Interviewer: What is the target?

Designer: It is the substrate-binding protein of a bacterial molybdate ABC transporter. The site is an exposed strand edge with neighbouring helices and loops. All structures and binding outcomes here are computational predictions, not experimental measurements.

Interviewer: The target sequence is: MKHLFKTLSTLLLLLFVHTHSFAADKITVAAAANLRYVLEELKQQYVKSHKGTQIDIVFGASGTLTQQIVNGANFDLFLAANTNFPEEVANQGFGHGKSVVYCYGKVALWSMTLNVKKGIKATLENPKVTRIAIANPKLAPYGKNAVETLQKLGLYKNIESKIVWGENINQTAHFVSTGNAQVGFVALSTILAPEMKGKQGNYYVLNNEECAPIAQAGVVIKNKNTVLAQAFLDYLLSDKAKPIWKKHGYELK

The starting design, a 66-residue minibinder, is: MTKEELLELFKERFPEYYKYIKGYFEDDDFVKFFSYLPNSKSQIAVAFDKDDPSIVELFESERRDR

Co-folded model of the target and the binder:
Amino acid sequence: MKHLFKTLSTLLLLLFVHTHSFAADKITVAAAANLRYVLEELKQQYVKSHKGTQIDIVFGASGTLTQQIVNGANFDLFLAANTNFPEEVANQGFGHGKSVVYCYGKVALWSMTLNVKKGIKATLENPKVTRIAIANPKLAPYGKNAVETLQKLGLYKNIESKIVWGENINQTAHFVSTGNAQVGFVALSTILAPEMKGKQGNYYVLNNEECAPIAQAGVVIKNKNTVLAQAFLDYLLSDKAKPIWKKHGYELK
Amino acid sequence: MTKEELLELFKERFPEYYKYIKGYFEDDDFVKFFSYLPNSKSQIAVAFDKDDPSIVELFESERRDR
């Protein structure tokens, strides 16, 4: 039974690879790392009503993905964690149409062990905080917004030697969840993901004066599957997608 | 999927990284391929989930050969 199942699974995968080379109904999405869980759920809903459509998703920091796109990597849709990166992609001639804001993400201060409810300053002044996880501000918009918040509050210079830099917002969250850092600035969507149920720890959602919700924009990439990419983007903007976005802590408008 | 199957998928989907592949890391859940792109101070790592290779994560970090 197990050997037959493994053989069948291997054969189906090989056939899938060969038929994939001939099938036309596939898109590859470059997606900001904060979208890791929400986009998986949105994809699952979409493909139920669009059978035969394949959606491959490549998550990463938006700056990393921007460089890959402008260097000619094969993507059909770019969903960034800001407006600047998709505008840059479009302005360099890689976009099909204009960028559009598809959601607003929120930054949260997160700890598995410390009370963070008194806010950023009180939390970071706790002498138990010796390592603070922040995503690389050059590559990750959530990291850039966190650094700008800390600078605006006059805190950055005092804590910069404690920063553990994440390569993207998901790795940053991993530093917090494993205890490598006592606190970190992460995407609210990571904390609210179904995978985090029962393990959310302690979090404080940054208010609008500290960090306004981050406008996240996407753009269809000039490629072979622009119609399919546009259809998926239209779904992400649709009323059908709204409950999933909100469940994962995103704002819309 | 096995590492060998994922390597073929990596070659198909990311030929620009495959050309400059330097190694890989594998655990029970993931296979991660590392590439040192020319004219870059960074390495790119491409992590495949063995159970769902339609979902991939990119990592960019400082190269270790400097």
């Amino acid at each position: 039974m197990k050997h037959l199942f493994k053989t069948l699974s291997t054969l189906l995968l090989l056939l899938f690879v060969h038929t994939h080379s001939f099938a036309a109904d596939k898109i590859t999405v470059a997606a900001a790392a904060n979208l890791r869980y929400v986009l998986e759920e949105l994809k699952q809903q979409y493909v139920k009503s669009h059978k035969g459509t394949q959606i491959d998703i490549v998550f990463g920091a938006s700056g990393t993905l921007t460089q890959q796109i402008v260097n000619g990597a094969n993507f059909d849709l770019f969903l960034a964690a800001n407006t600047n990166f998709p505008e840059e992609v479009a302005n360099q001639g890689f976009g099909h149409g204009k960028s559009v804001v598809y959601c607003y993400g929120k930054v949260a201060l997160w700890s598995m062990t410390l009370n963070v409810k008194k806010g950023i300053k009180a939390t970071l002044e706790n002498p138990k905080v010796t390592r603070i996880a922040i995503a690389n501000p050059k590559l990750a918009p959530y990291g850039k917004n966190a650094v700008e918040t800390l600078q605006k509050l006059g805190l950055y210079k005092n804590i910069e030697s404690k920063i553990v830099w994440g390569e993207n917002i998901n790795q940053t969250a991993h530093f917090v969840s494993t205890g490598n850092a006592q606190v970190g600035f992460v995407a609210l969507s990571t904390i609210l993901a179904p995978e985090m149920k029962g393990k959310q720890g302690n979090y404080y959602v940054l208010n609008n004066e500290e960090c306004a919700p981050i406008a996240q924009a996407g753009v269809v990439i000039k490629n072979k599957n622009t119609v399919l990419a546009q259809a998926f983007l239209d779904y992400l903007l649709s009323d059908k997608a709204k409950p999933i976005w909100k469940k994962h802590g995103y704002e819309l408008k | 999927m096995t590492k060998e199957e994922l390597l073929e998928l990596f070659k198909e989907r990311f030929p620009e990284y495959y050309k400059y592949i330097k190694g890989y890391f594998e655990d029970d859940d993931f296979v991660k391929f590392f590439s040192y792109l020319p004219n870059s101070k960074s390495q790119i790592a491409v992590a495949f989930d063995k159970d769902d290779p339609s979902i991939v994560e990119l990592f960019e970090s400082e190269r270790r050969d400097r």

How do they meet?

Designer: Binder residues Ser54, Val56 and Leu58 form backbone hydrogen bonds with target Ile57 and Phe59, pairing strand with strand. Nearby, binder Arg13 makes a salt bridge with target Asp56.

Interviewer: What happens to the binder with tryptophan in place of Phe14, leucine in place of Val56, tyrosine in place of Leu58 and tyrosine in place of Ser61?

Designer: That mutant is expected to be a weaker binder than the start. Trp14 adds a hydrogen bond to target Gln68, while Tyr58 leaves target Val58 for Thr64 and Gln68. The strands stay paired, but binder Glu60 loses target Thr64 and Leu139. The added bulk may displace neighbours, though no single mutation can be blamed.

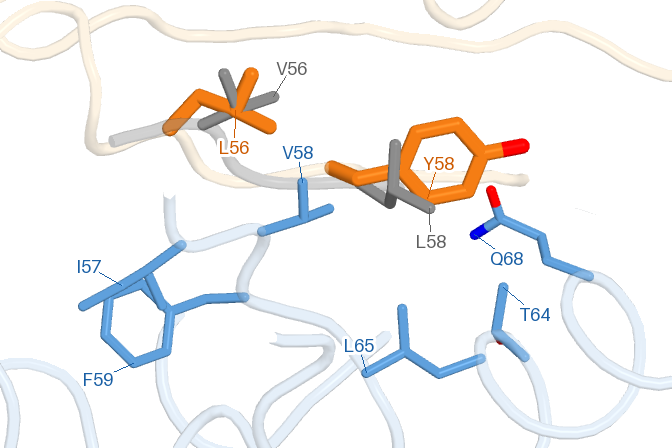
Tyrosine in place of Leu58 and leucine in place of Val56 near target Val58, Thr64 and Gln68, with old side chains gray, new ones orange and target residues blue. Only one of the repeated predictions is pictured each time, with dashes for its possible hydrogen bonds; a bond that most other predictions lack is treated as absent in the text.

Interviewer: And arginine in place of Leu58?

Designer: It scores far below the start. Leucine rests against target Val58, whereas the mutant has no reliable placement. Burying a charge against that nonpolar side chain is probably costly.

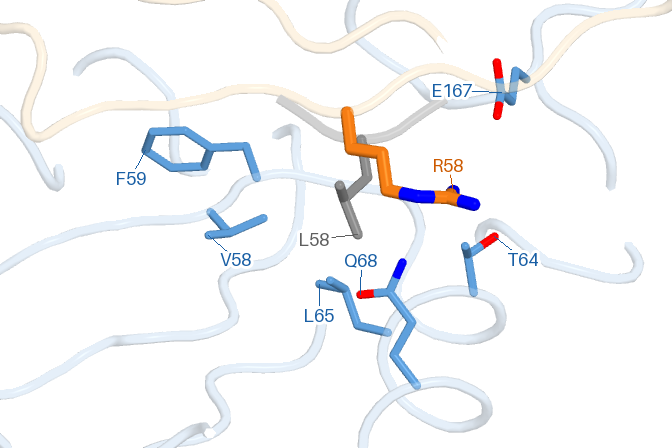
Arginine in place of Leu58, near target Val58, Phe59 and Leu65.

Interviewer: What about lysine in place of Glu12, glutamine in place of Glu16, lysine in place of Glu57 and valine in place of Glu60?

Designer: Together they are expected to reduce affinity sharply, and the complex becomes uncertain. Binder Glu12 and Glu16 have little contact to lose, but Glu57 hydrogen-bonds to target Asn168, and Glu60 to target Thr64. Disturbing those bonds is a plausible cause.

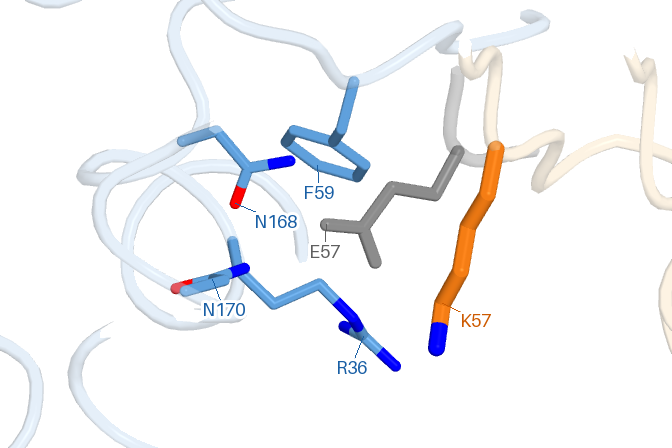
Lysine in place of Glu57, near target Arg36, Phe59 and Asn168.

Interviewer: Suppose it has valine in place of Glu5, leucine in place of Phe59, arginine in place of Glu60 and glutamate in place of Ser61?

Designer: The set is expected to hurt badly, with no dependable binding arrangement. Binder Phe59 and Ser61 originally lie against target Glu167, so a new acid there might be repelled. Glu60's bond to target Thr64 is also at risk, and these effects cannot be separated.

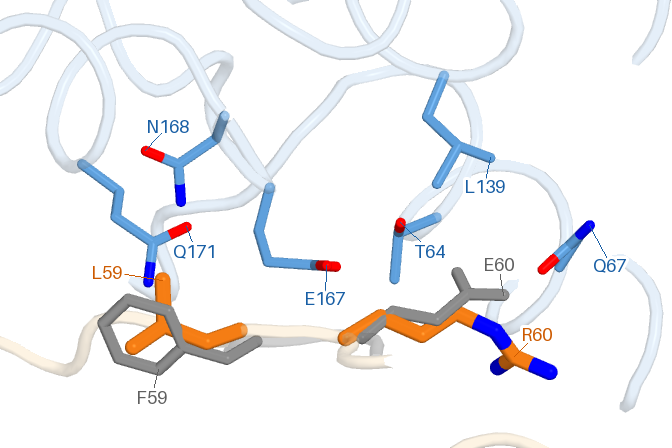
Arginine in place of Glu60 and leucine in place of Phe59, near target Thr64, Leu139 and Glu167.

Interviewer: How does phenylalanine in place of Val56 fare?

Designer: It scores far below the start. Valine sits within the paired strand, touching target Val58, and the model cannot settle the mutant there. The ring may be too large to let the backbones meet.

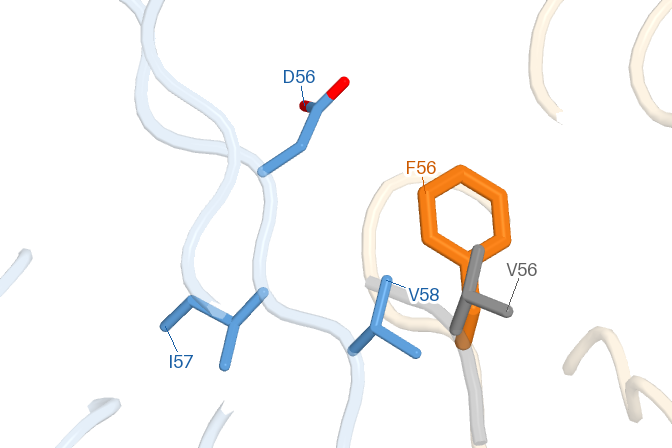
Phenylalanine in place of Val56, near target Asp56, Ile57 and Val58.

Interviewer: Take leucine in place of Met1, aspartate in place of Glu5, tyrosine in place of Phe14 and alanine in place of Ser54.

Designer: This is expected to be a much weaker binder, and its position is unresolved. Met1 and Glu5 make no lasting target contact. Alanine removes the hydroxyl that bonds to target Lys43, while tyrosine adds one to a ring beside target Val58. Either could matter.

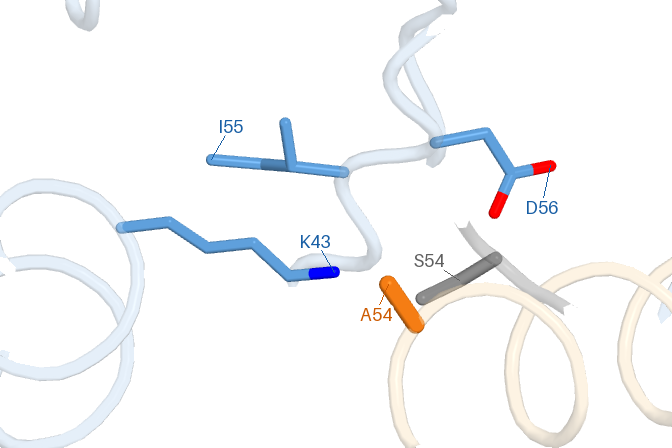
Alanine in place of Ser54, overlaid on the earlier pose near target Lys43 and Asp56.

Interviewer: What of tryptophan in place of Met1, glycine in place of Glu16, threonine in place of Ile44 and arginine in place of Ser54?

Designer: They are expected to reduce affinity greatly, leaving no trustworthy complex. Of the original residues, only Ser54 is closely engaged. Arginine would put a positive charge by target Lys43, although the other mutations may contribute.

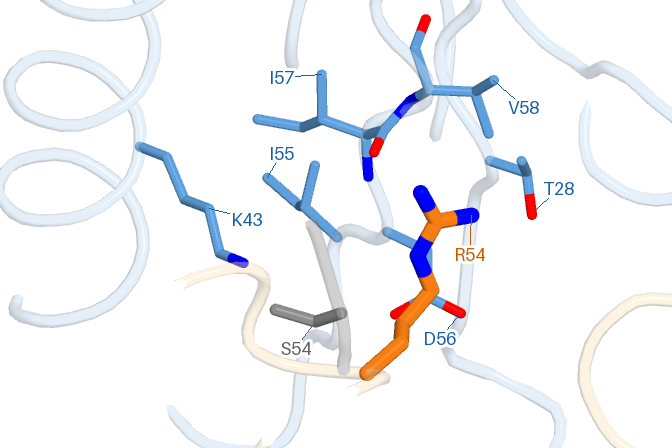
Arginine in place of Ser54, overlaid on the earlier pose near target Lys43, Asp56 and Ile57.

Interviewer: And glutamine in place of Glu60, glycine in place of Ser61 and proline in place of Glu62?

Designer: This mutant scores above the start and becomes the running best, with all three mutations kept. Gln60 retains target Thr64 and Leu139 and adds a hydrogen bond to Gln67, plausibly because an amide can both donate and accept. Gly61 only grazes target Glu167, and Pro62 makes no lasting contact. The credit belongs to the group.

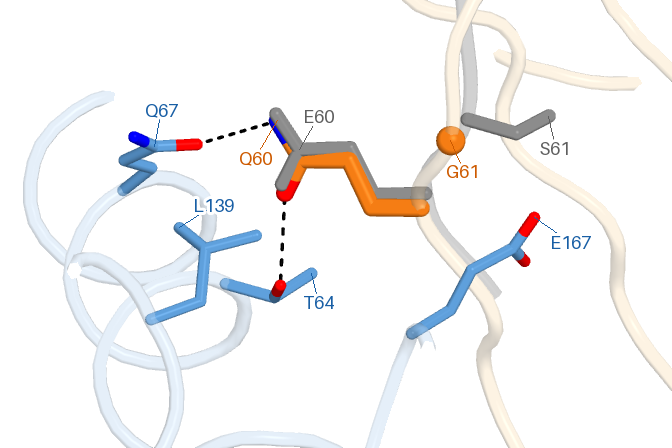
Glutamine in place of Glu60 and glycine in place of Ser61, near target Thr64, Gln67 and Glu167.

Interviewer: On that design, what does arginine in place of Glu57 do?

Designer: It is expected to hurt severely. In the running best, glutamate lies against target Phe59 and hydrogen-bonds to Asn168 and Asn170, while the mutant cannot be placed reliably. Target Arg36 is nearby and probably repels a positive side chain, which also fits the earlier mutant containing Lys57.

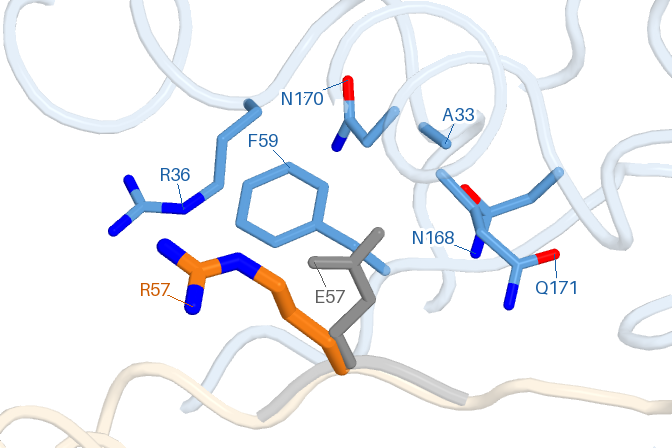
Arginine in place of Glu57, overlaid on the earlier pose near target Arg36, Asn168 and Asn170.

Interviewer: And isoleucine in place of Leu58?

Designer: It scores level with the running best and is not kept. Isoleucine preserves the contact with target Val58 and the backbone bonds to Phe59 and Asn168. Either medium-sized nonpolar side chain seems to suit.

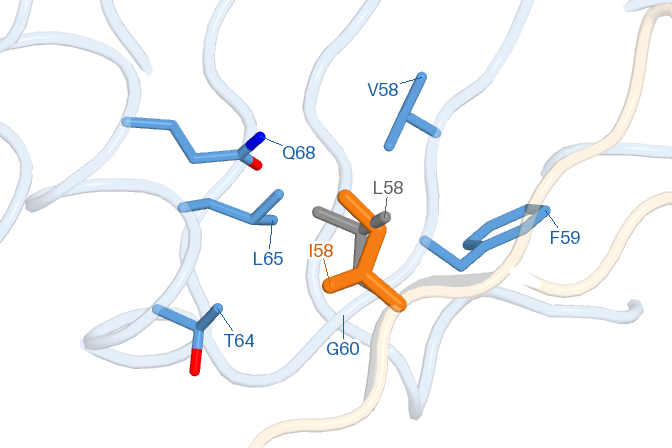
Isoleucine in place of Leu58, near target Val58, Phe59 and Leu65.

Interviewer: What about leucine in place of Val56, histidine in place of Glu57 and serine in place of Gly61?

Designer: The mutant scores far below the running best. Leu56 maintains the strand pairing, but His57 keeps only target Phe59, losing the bonds to Asn168 and Asn170. Binder residues 58 and 59 also let go of target Asn168. Losing the acid may be responsible, but Leu56 appears in an earlier lower-scoring mutant too.

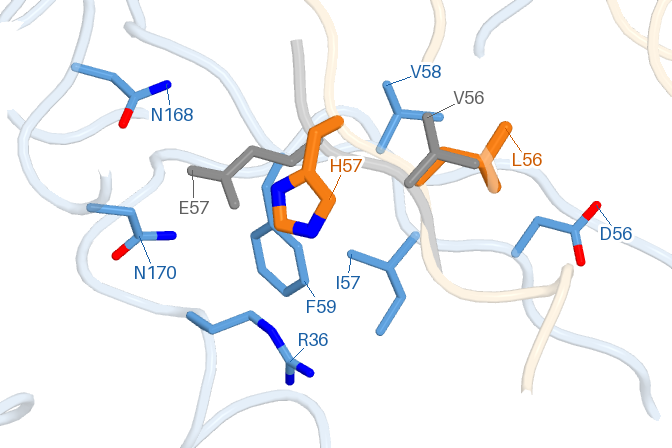
Leucine in place of Val56 and histidine in place of Glu57, near target Val58, Phe59 and Asn168.

Interviewer: Now consider glycine in place of Asp27, tyrosine in place of Ile44, threonine in place of Val56 and isoleucine in place of Leu58.

Designer: These are expected to enhance affinity, and all four pass into the new running best. Thr56 is about valine's size, preserves the pairing and adds a hydrogen bond to the backbone of target Ile57. Tyr44 only brushes the target, and Gly27 has no stable contact. Ile58 alone makes no apparent difference, so the gain probably involves the others, perhaps that extra bond.

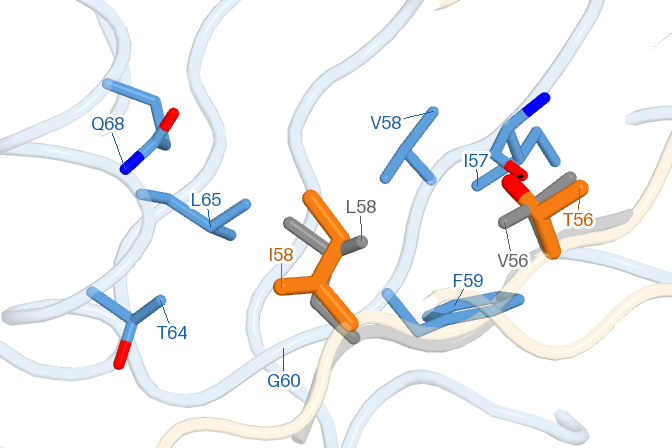
Isoleucine in place of Leu58 and threonine in place of Val56, near target Ile57, Val58 and Phe59.

Interviewer: How about valine in place of Ser54?

Designer: It scores far below the running best, with no credible docking. Serine hydrogen-bonds to target Lys43 and nestles against Asp56, a polar setting where valine offers no hydroxyl. This isolated mutation suggests that serine matters, consistent with the mutants containing Ala54 and Arg54.

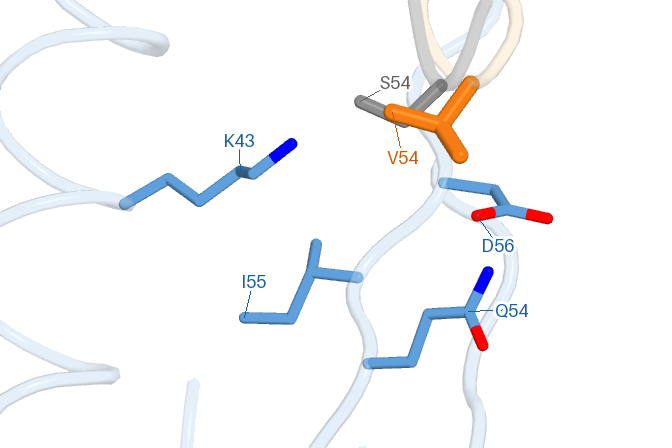
Valine in place of Ser54, near target Lys43 and Asp56.

Interviewer: And lysine in place of Glu16?

Designer: It is expected to be a much stronger binder and becomes the running best. Glutamate has no steady partner in this loop, whereas lysine lies along target Asn71 and hydrogen-bonds to it. Binder Glu12 gains a backbone bond to target Asn74, and Arg13 reaches target Thr28 and Val58. Although binder Phe14 loses target Val58 and Ile58 loses its bond to Asn168, the long hydrogen-bond donor seems to seat this region better.

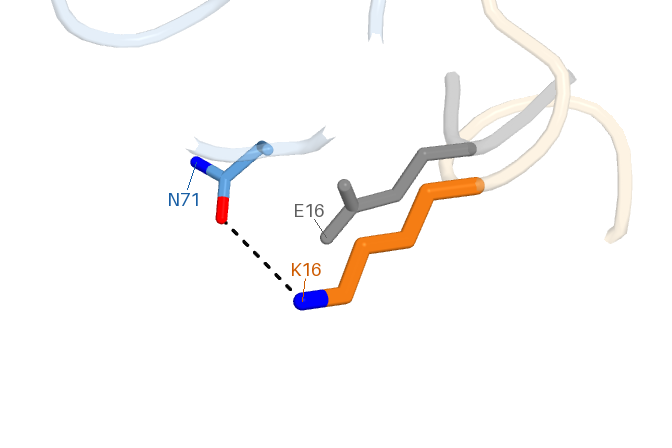
Lysine in place of Glu16 beside target Asn71, with the old binder overlaid on the new pose.

Interviewer: What does aspartate in place of Glu57 do?

Designer: It is expected to leave affinity about unchanged, so glutamate stays. The shorter acid trades target Phe59 and Asn168 for a salt bridge with Arg36, and binder Phe59 loses target Gln171. Gains and losses apparently balance.

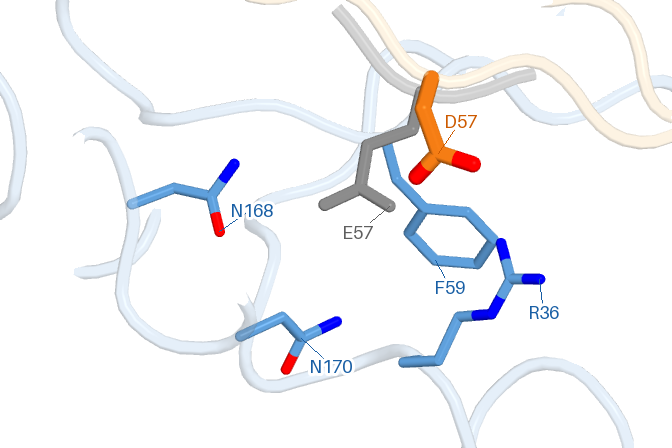
Aspartate in place of Glu57, near target Arg36, Phe59 and Asn168.

Interviewer: Which design is best overall?

Designer: The one combining Lys16, Gly27, Tyr44, Thr56, Ile58, Gln60, Gly61 and Pro62. It scores far above the start, and its interface is modelled with confidence. Its sequence is: MTKEELLELFKERFPKYYKYIKGYFEGDDFVKFFSYLPNSKSQYAVAFDKDDPSITEIFQGPRRDR

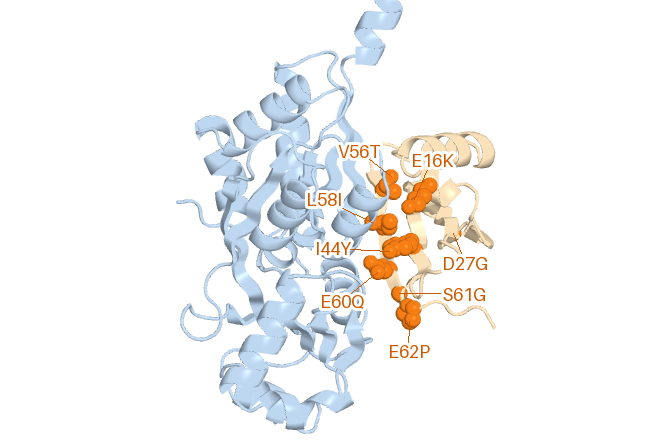
The final complex, with the target pale blue, the binder pale orange and side chains that differ from the start as orange spheres.

Interviewer: So what does this target want from a binder?

Designer: The predictions favor a strand paired with target Ile57 and Phe59. Along the binder, they favor serine at 54 for target Lys43, valine or threonine at 56, an acid at 57 near target Arg36 and Asn168, and leucine or isoleucine at 58 against target Val58. Binder Phe59 covers target Glu167, and glutamine at 60 suits target Thr64, though its benefit is seen only in combination. Beside the strand, binder Arg13 pairs with target Asp56, and lysine at 16 reaching target Asn71 gives the clearest predicted gain from one mutation. The predictions disfavor losing the hydroxyl at binder position 54, a bulky ring at 56, and a positive charge at 57 or 58.